# Fitting a minibinder to a strand edge and a mixed surface

An exposed β-strand offers backbone hydrogen bonds, but when the surface beside it mixes greasy and charged side chains, a binder must cover the former without stranding the latter. That was the problem posed by this site on a tRNA_anti-like protein from Desulfovibrio. All structures and outcomes here were computed, not measured in an assay.

Target sequence: MRSLVFTFALATALITTGCLKNSPINDLLGPSSDKVAAAPMAQVSDFVTTYKENSVKANKEYAGRWVKITGKVAAISKIKGIIDGRIYYLVDLNDKDGKVSERIVCRFNFNKQDEVAELKQGSIVVFYGRIDDLSNITHKDQHLPMIIDSQIVH

Starting binder: SDDGFKYTIDVEDDVATIYYYYNGRLVAELEQNLYGDDDDDDDDRRIYDYNRDIAIDRGYYYAREFLRAA

Computed backbone of the complex, before any changes:
């Protein structure tokens, strides 16, 4: 008998990968509410536990997949490249239940400034974003991916 | 530094700005809020230092990425 555990990794909805139509209009309007509603939900602790058990396996299975992640806002930062003018907003999430001390970084593109400006440190949020490859980790000792192309789920 | 990367930190009004240089040229800036609540808690300095270390590593990652893409 399979237990009803919300697992980050089950990916049983992979059949509909063709729903990822990347058009410029989607960047302006955001993903459809149907795509956001269908995306699996994970807490920060689920994410951390999955990657700590076997980060190579987790990266092979989950890099590039879209997810909803819920957590507590711990830190907000802005990174700017001087030469190319690129801007990212980075939001660190703690586990909302405190089950782990590790944080997950959610990256927002430059056009999300107003969205990120709404955030308050300590608040519980849900973000929708894409799990990045571990080759792009920003803190080598954590071995945790970033969540990129993030947006707030209202 | 030995890899050509250096950083400096400026802290003002509870915001750290980290400047990243490659061979003397500014390539990236990171701004991060370093304060939690103004509670008189032993954890205040620990939270500050933890966020700073993460910000430093994060900025180095992006400094290299921006150079690689150039």
């Amino acid at each position: 008998m399979r237990s009803l555990v919300f697992t980050f990794a089950l990916a049983t909805a992979l059949i509909t990968t063709g729903c990822l139509k990347n058009s410029p209009i989607n960047d302006l309007l955001g993903p459809s509410s149907d795509k956001v509603a269908a995306a699996p939900m994970a807490q920060v602790s689920d994410f951390v536990t999955t990657y700590k058990e076997n980060s190579v396996k987790a990266n092979k299975e989950y890099a590039g997949r879209w997810v909803k992640i819920t957590g507590k806002v711990a830190a907000i930062s802005k990174i700017k490249g001087i030469i190319d003018g690129r801007i990212y907003y980075l939001v660190d999430l703690n586990d909302k239940d405190g089950k782990v001390s590790e944080r997950i970084v959610c990256r927002f593109n430059f056009n999300k400034q107003d969205e990120v400006a709404e955030l308050k440190q300590g608040s519980i949020v849900v973000f929708y974003g894409r799990i990045d490859d571990l080759s792009n980790i920003t803190h080598k000792d954590q071995h945790l991916p970033m969540i990129i192309d993030s947006q707030i789920v209202h | 530094s030995d890899d050509g990367f250096k950083y400096t930190i400026d802290v003002e009004d509870d915001v750290a700005t980290i400047y990243y240089y490659y061979n003397g040229r500014l390539v990236a800036e990171l701004e991060q809020n370093l304060y939690g609540d103004d509670d008189d808690d032993d954890d205040d300095r620990r939270i500050y230092d933890y966020n700073r270390d993460i910000a430093i590593d994060r900025g180095y990652y992006y400094a290299r990425e921006f150079l690689r893409a150039a």

The binder's third strand paired with the target's edge, and its helix lay across the neighboring face. Below, residues numbered up to 70 are the binder's, and higher numbers are the target's. Each candidate was built from the reference, the best design so far, initially the starting binder.

## The helix and its neighboring strand

The first candidate combined A28->E, R58->V, Y61->Q and F66->E. A28 had grazed the target's edge, R58 had bonded to S77 and D92, Y61 had touched N136 and T138, and F66 had covered I79 through G81, R86 and Y88. By the model's reckoning, this was a far weaker binder than the reference. No reliable pose emerged, though losing aromatic cover was a plausible cost.

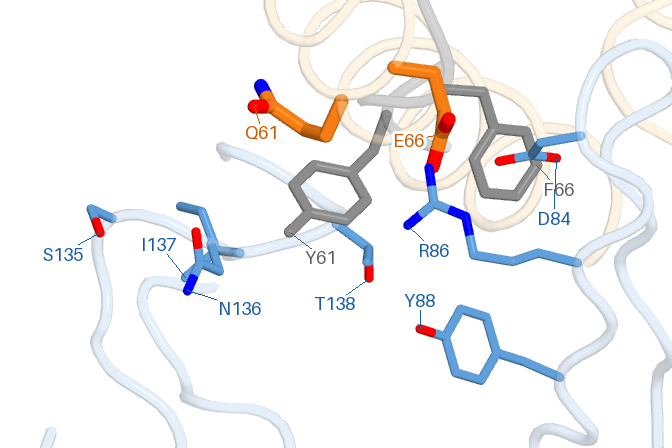
F66->E and Y61->Q laid onto the earlier pose near R86, Y88 and N136, with old side chains gray, new ones orange and target residues blue. Throughout, dashed lines are the polar contacts of just the one model drawn; only those that persist from model to model count as bonds in the text.

Next came A28->Y, E29->A, L30->F and Y50->P. Beside A28, E29 had paired with K80's backbone and L30 had touched I79, while Y50 had leaned on R103. Toward the target, this candidate was predicted to be much weaker. Its placement was uncertain; proline, lacking a backbone NH, may have disrupted the helix.

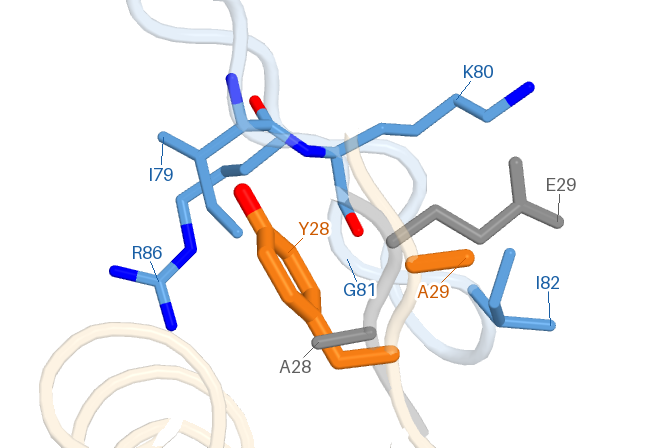
E29->A and A28->Y laid onto the earlier pose beside I79, K80 and I82.

L30->F, D57->L and R58->W altered contacts with I79, H139 and the D92 area, respectively. Engagement was expected to be severely impaired. F30 and W58 both reached L90, and L57 still met H139, but the binder shifted and F66 left I79. The large rings may have crowded the interface.

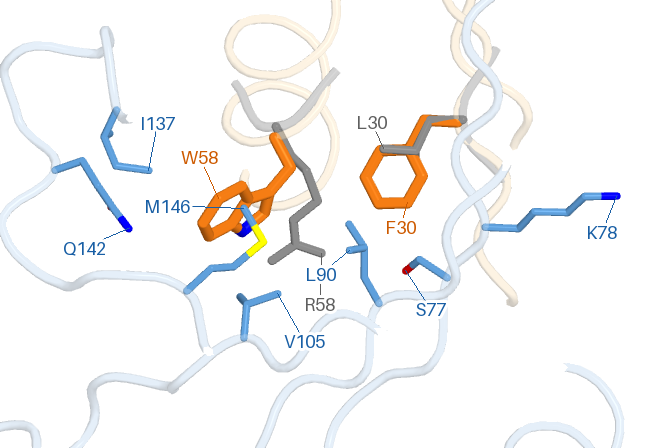
R58->W and L30->F near S77, L90, V105 and I137.

E29->Y, R58->P and A69->D changed residues facing K80, D92 and, faintly, R86. The model judged this a weaker binder. Y29 kept the backbone bond and D69 made no lasting contact. P58 retained only L90, and the shifted pose lost Y62's bond to R107, perhaps because proline distorted the helix.

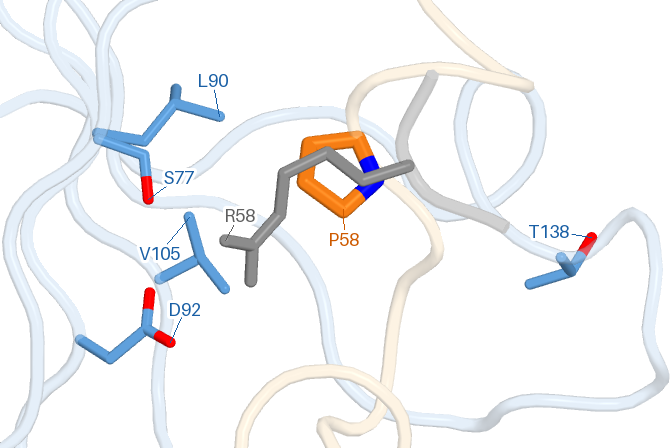
R58->P near L90, D92 and V105.

Q32->K, R58->E and F66->L replaced Q32's contact with S77, R58's salt bridge to D92 and F66's broad cover. Predicted binding fell far below the reference. K32 reached D92 but approached positive R103, E58 sat near negative D92, and L66 only brushed the target. Repulsion and lost cover probably both mattered.

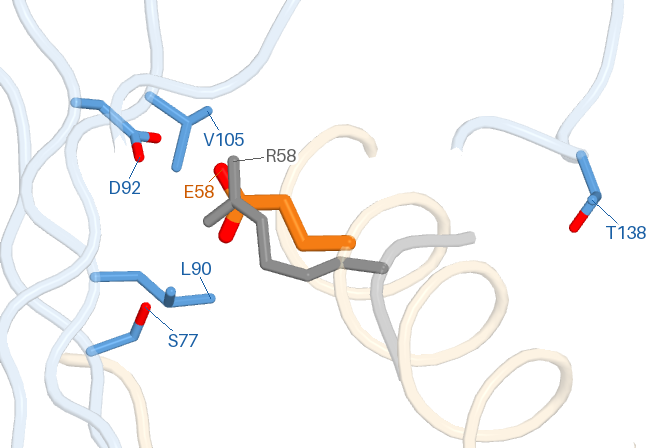
R58->E near L90, D92 and V105.

L30->R, R58->N and Y61->F changed residues resting on I79, L90 and N136, respectively. Engagement was expected to suffer. R30 took over the bonds to S77 and D92, but N58 lost contact and F61 moved to I79 as the pose shifted. Relocating the salt bridge apparently could not make up for leaving V105 uncovered.

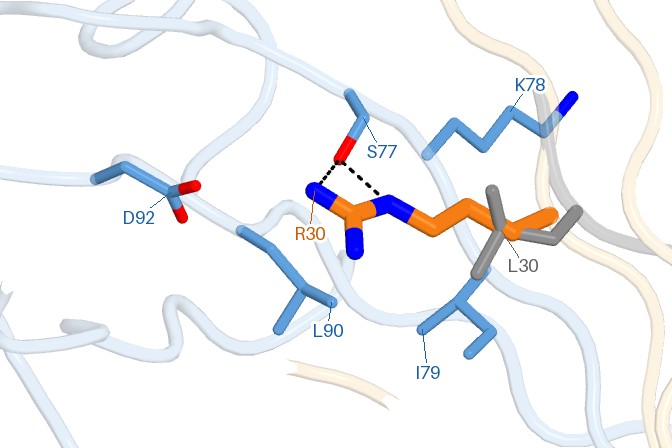
L30->R near S77, I79 and D92.

## The ends of the paired strand

In E12->R, Q32->R, N33->T and N51->R, E12 had been clear of the target, Q32 had touched S77, N33 had skimmed I76 and N51 had bonded to R103. By the model's reckoning, this was a stronger binder, and all four replacements entered the reference. R12 stayed clear, T33 paired with I76's backbone and R51 bonded to S101's. The longer strand pairing may have outweighed placing R32 and R51 near positive R103.

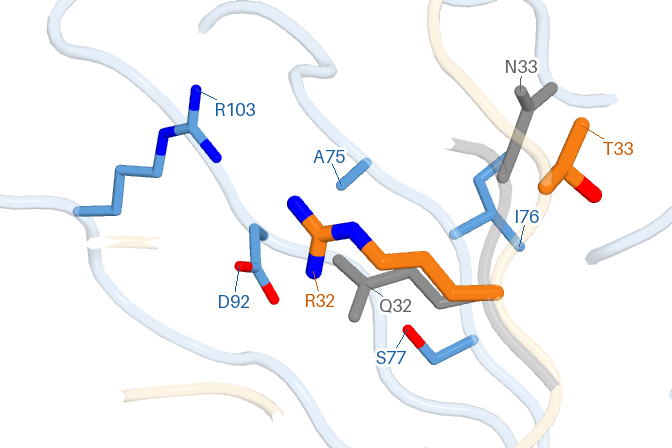
Q32->R and N33->T near I76, S77 and R103.

R25->D, D38->N, R51->F and F66->Y followed. R25 had touched I83, D38 had grazed Q121, R51 had held S101 and F66 had covered the I79 region. This candidate was predicted to be much weaker. Y66 bonded to R86's backbone but left I79, and the other three lacked stable contacts. The binder shifted and lost T33's pairing, suggesting that one new bond could not repay the losses.

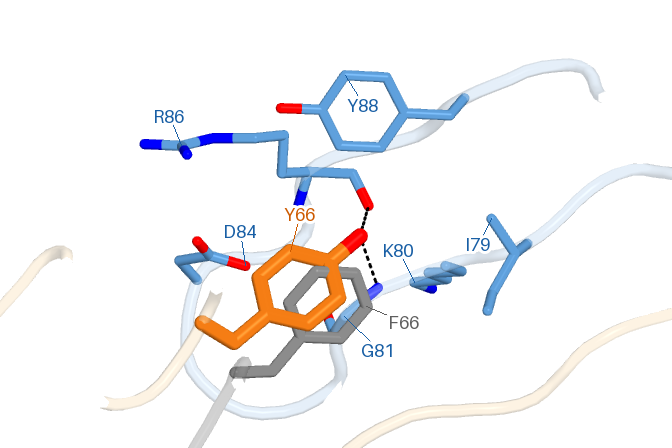
F66->Y near I79, R86 and Y88.

L26->F, E29->R and E31->R changed the strand where it met I82, K80 and K78, respectively. Engagement was expected to be badly impaired. No dependable pose was found, but swapping acids for arginines opposite lysines plausibly caused repulsion.

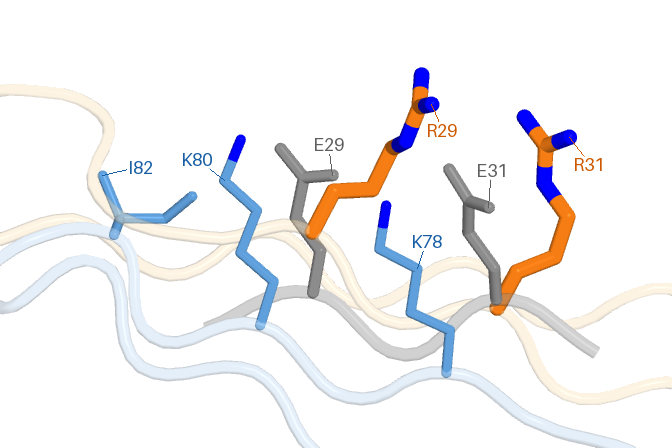
E29->R and E31->R laid onto the earlier pose opposite K78 and K80.

## The rim and the helix face

With L26->K, D38->Q and Y50->L, L26 had rested on I82, D38 had skimmed Q121 and Y50 had brushed H139 and Q142. The model rated this about as good a binder as the reference, which stayed in place. K26 still touched I82, presumably through its hydrocarbon stem, while Q38 and L50 gave up only marginal contacts.

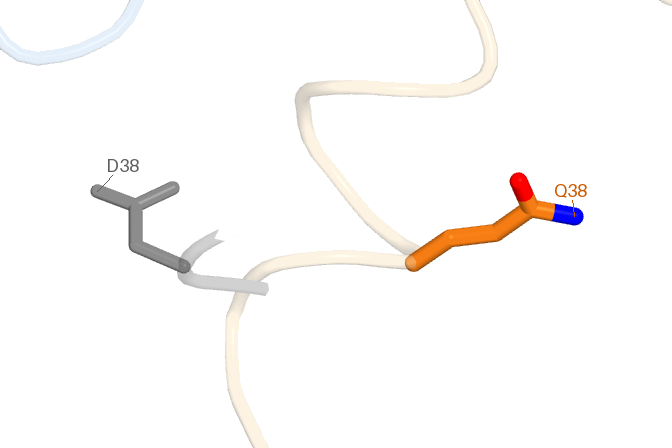
D38->Q, with the old binder laid onto the new pose and no target residue close enough to draw.

R51->F, D57->P and F66->R replaced the bond to S101, a bond to H139 and the ring over R86 and Y88. Predicted binding was far weaker. No trustworthy pose resulted; a helical proline and a positive charge near K80 and R86 were both suspects.

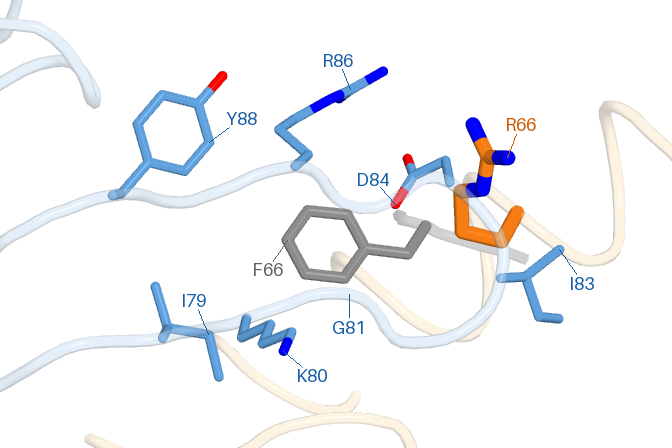
F66->R laid onto the earlier pose near K80, R86 and Y88.

L30->E, Y50->S, R51->Y and Y61->N changed residues at I79, H139, S101 and N136, respectively. Engagement was expected to be impaired. E30 bonded to S77 and N61 touched I137, but S50 and Y51 held nothing. T33's pairing and the helix's hold on H139 also disappeared, probably outweighing the gains.

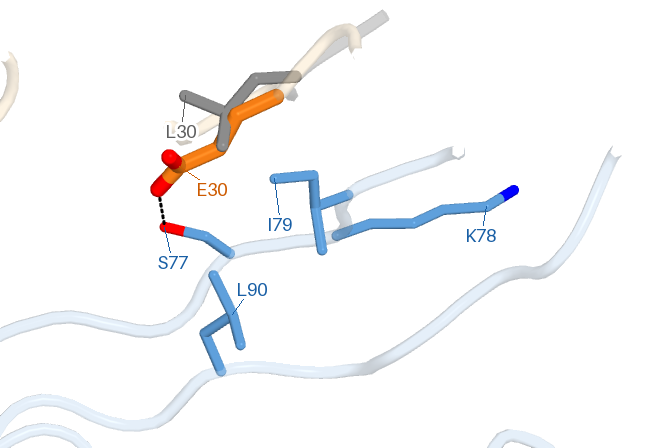
L30->E near S77, I79 and L90.

Then came Y50->E, R58->L and Y62->F. Y50 had been peripheral, R58 had bridged to D92 while covering L90 and V105, and Y62 had bonded to R107 amid I79, Y88, L90 and M146. The model judged this a stronger binder, and it became the reference. E50 bonded to H139 and formed a salt bridge with K140, L58 covered L90, V105 and I137, and F62 kept its neighbors without the hydrogen bond. R58's salt bridge was therefore dispensable here; a greasy center with charge at the rim seemed to suit the site.

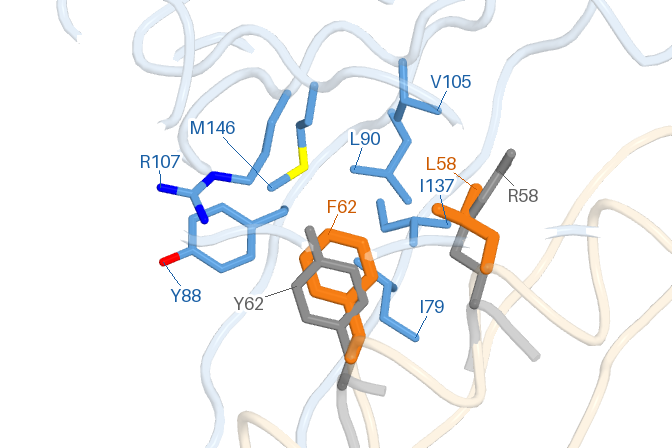
Y62->F and R58->L near I79, Y88, L90, V105 and I137.

L58->I, Y61->F and F62->N changed that center, where Y61 now lay along S135 through I137 and M146. This candidate was predicted to be much weaker. I58 lost I137, F61 lost S135, and E50 left H139 and K140. N62 bonded to R107 but abandoned Y88, L90 and M146, likely a poor trade.

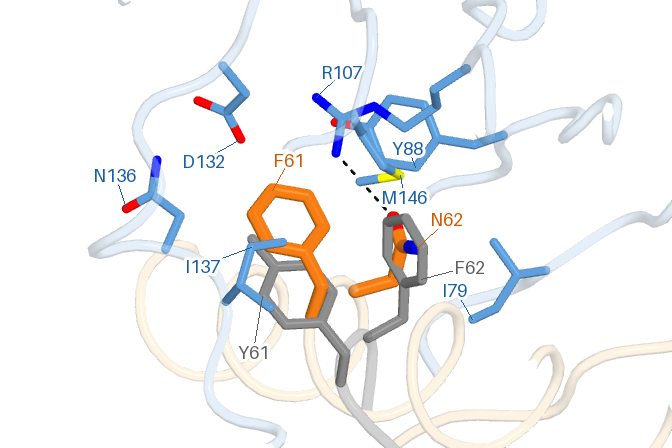
Y61->F and F62->N near I79, Y88, R107 and M146.

## The strand's middle and the outlying positions

L30->I, D39->G and D41->P changed a residue touching S77 and I79 and two loop residues clear of the target. Engagement was expected to be enhanced, and all three were carried forward. I30 kept the same partners, the loop positions stayed clear, and R51 gained a bond to Q121. The contacts explained little, though isoleucine's preference for strands may have helped.

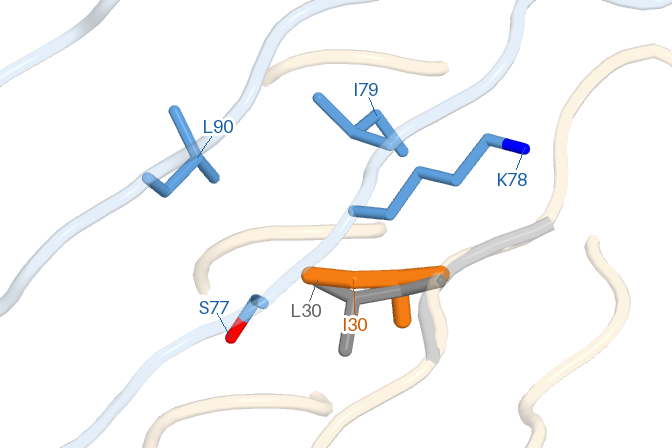
L30->I near S77 and I79.

D14->Y, Y19->R and D44->N replaced residues with no lasting target contact. By the model's reckoning, binding was about equal, so the reference stood. The new side chains also stayed off the target, presumably explaining the tie.

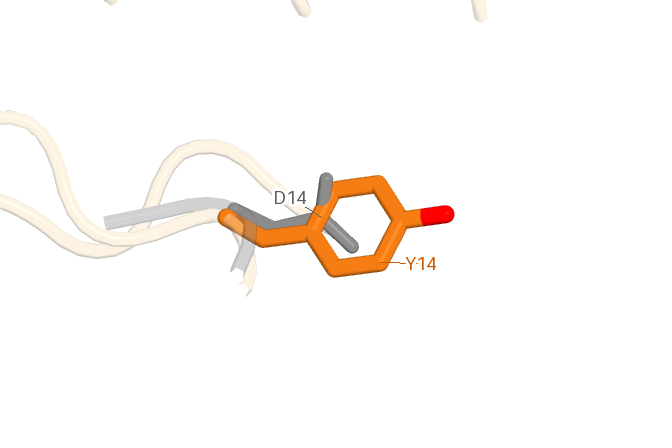
D14->Y, with no target residue close enough to draw.

## What the target wanted

The best design was the candidate that added L30->I, D39->G and D41->P. It was predicted to bind far better than the starting binder, with a confidently modelled interface.

Final binder: SDDGFKYTIDVRDDVATIYYYYNGRLVAEIERTLYGDDGDPDDDRRIYDERRDIAIDLGYYFAREFLRAA

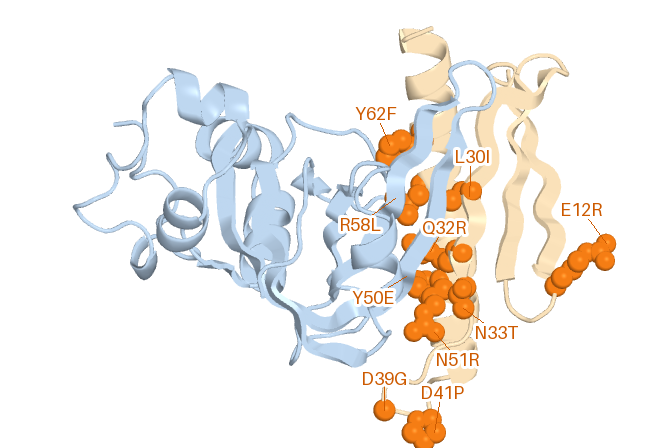
The final complex, with the target pale blue, the binder pale orange and side chains differing from the start as orange spheres.

Because replacements came in groups, each single preference remained an inference. The predictions favored backbone pairing from V27, E29 and E31 to the target's I82, K80 and K78, with acids opposite the lysines and aliphatic I30 against I79. On the helix, they favored leucine at 58 over L90, V105 and I137, tyrosine at 61 along the N136 loop, and phenylalanines at 62 and 66 around I79 and Y88. At the rim, they favored E50 near K140, D57 bonded to H139, R32 reaching D92, and R51 bonding to A74's backbone and Q121.

They disfavored prolines in the helix's contact face, arginines opposite the edge lysines, tryptophan or short polar residues at 58, aromatics at 51, and giving up the rings at 61, 62 or 66. Every candidate that replaced F66, even with tyrosine, was predicted to bind far more weakly.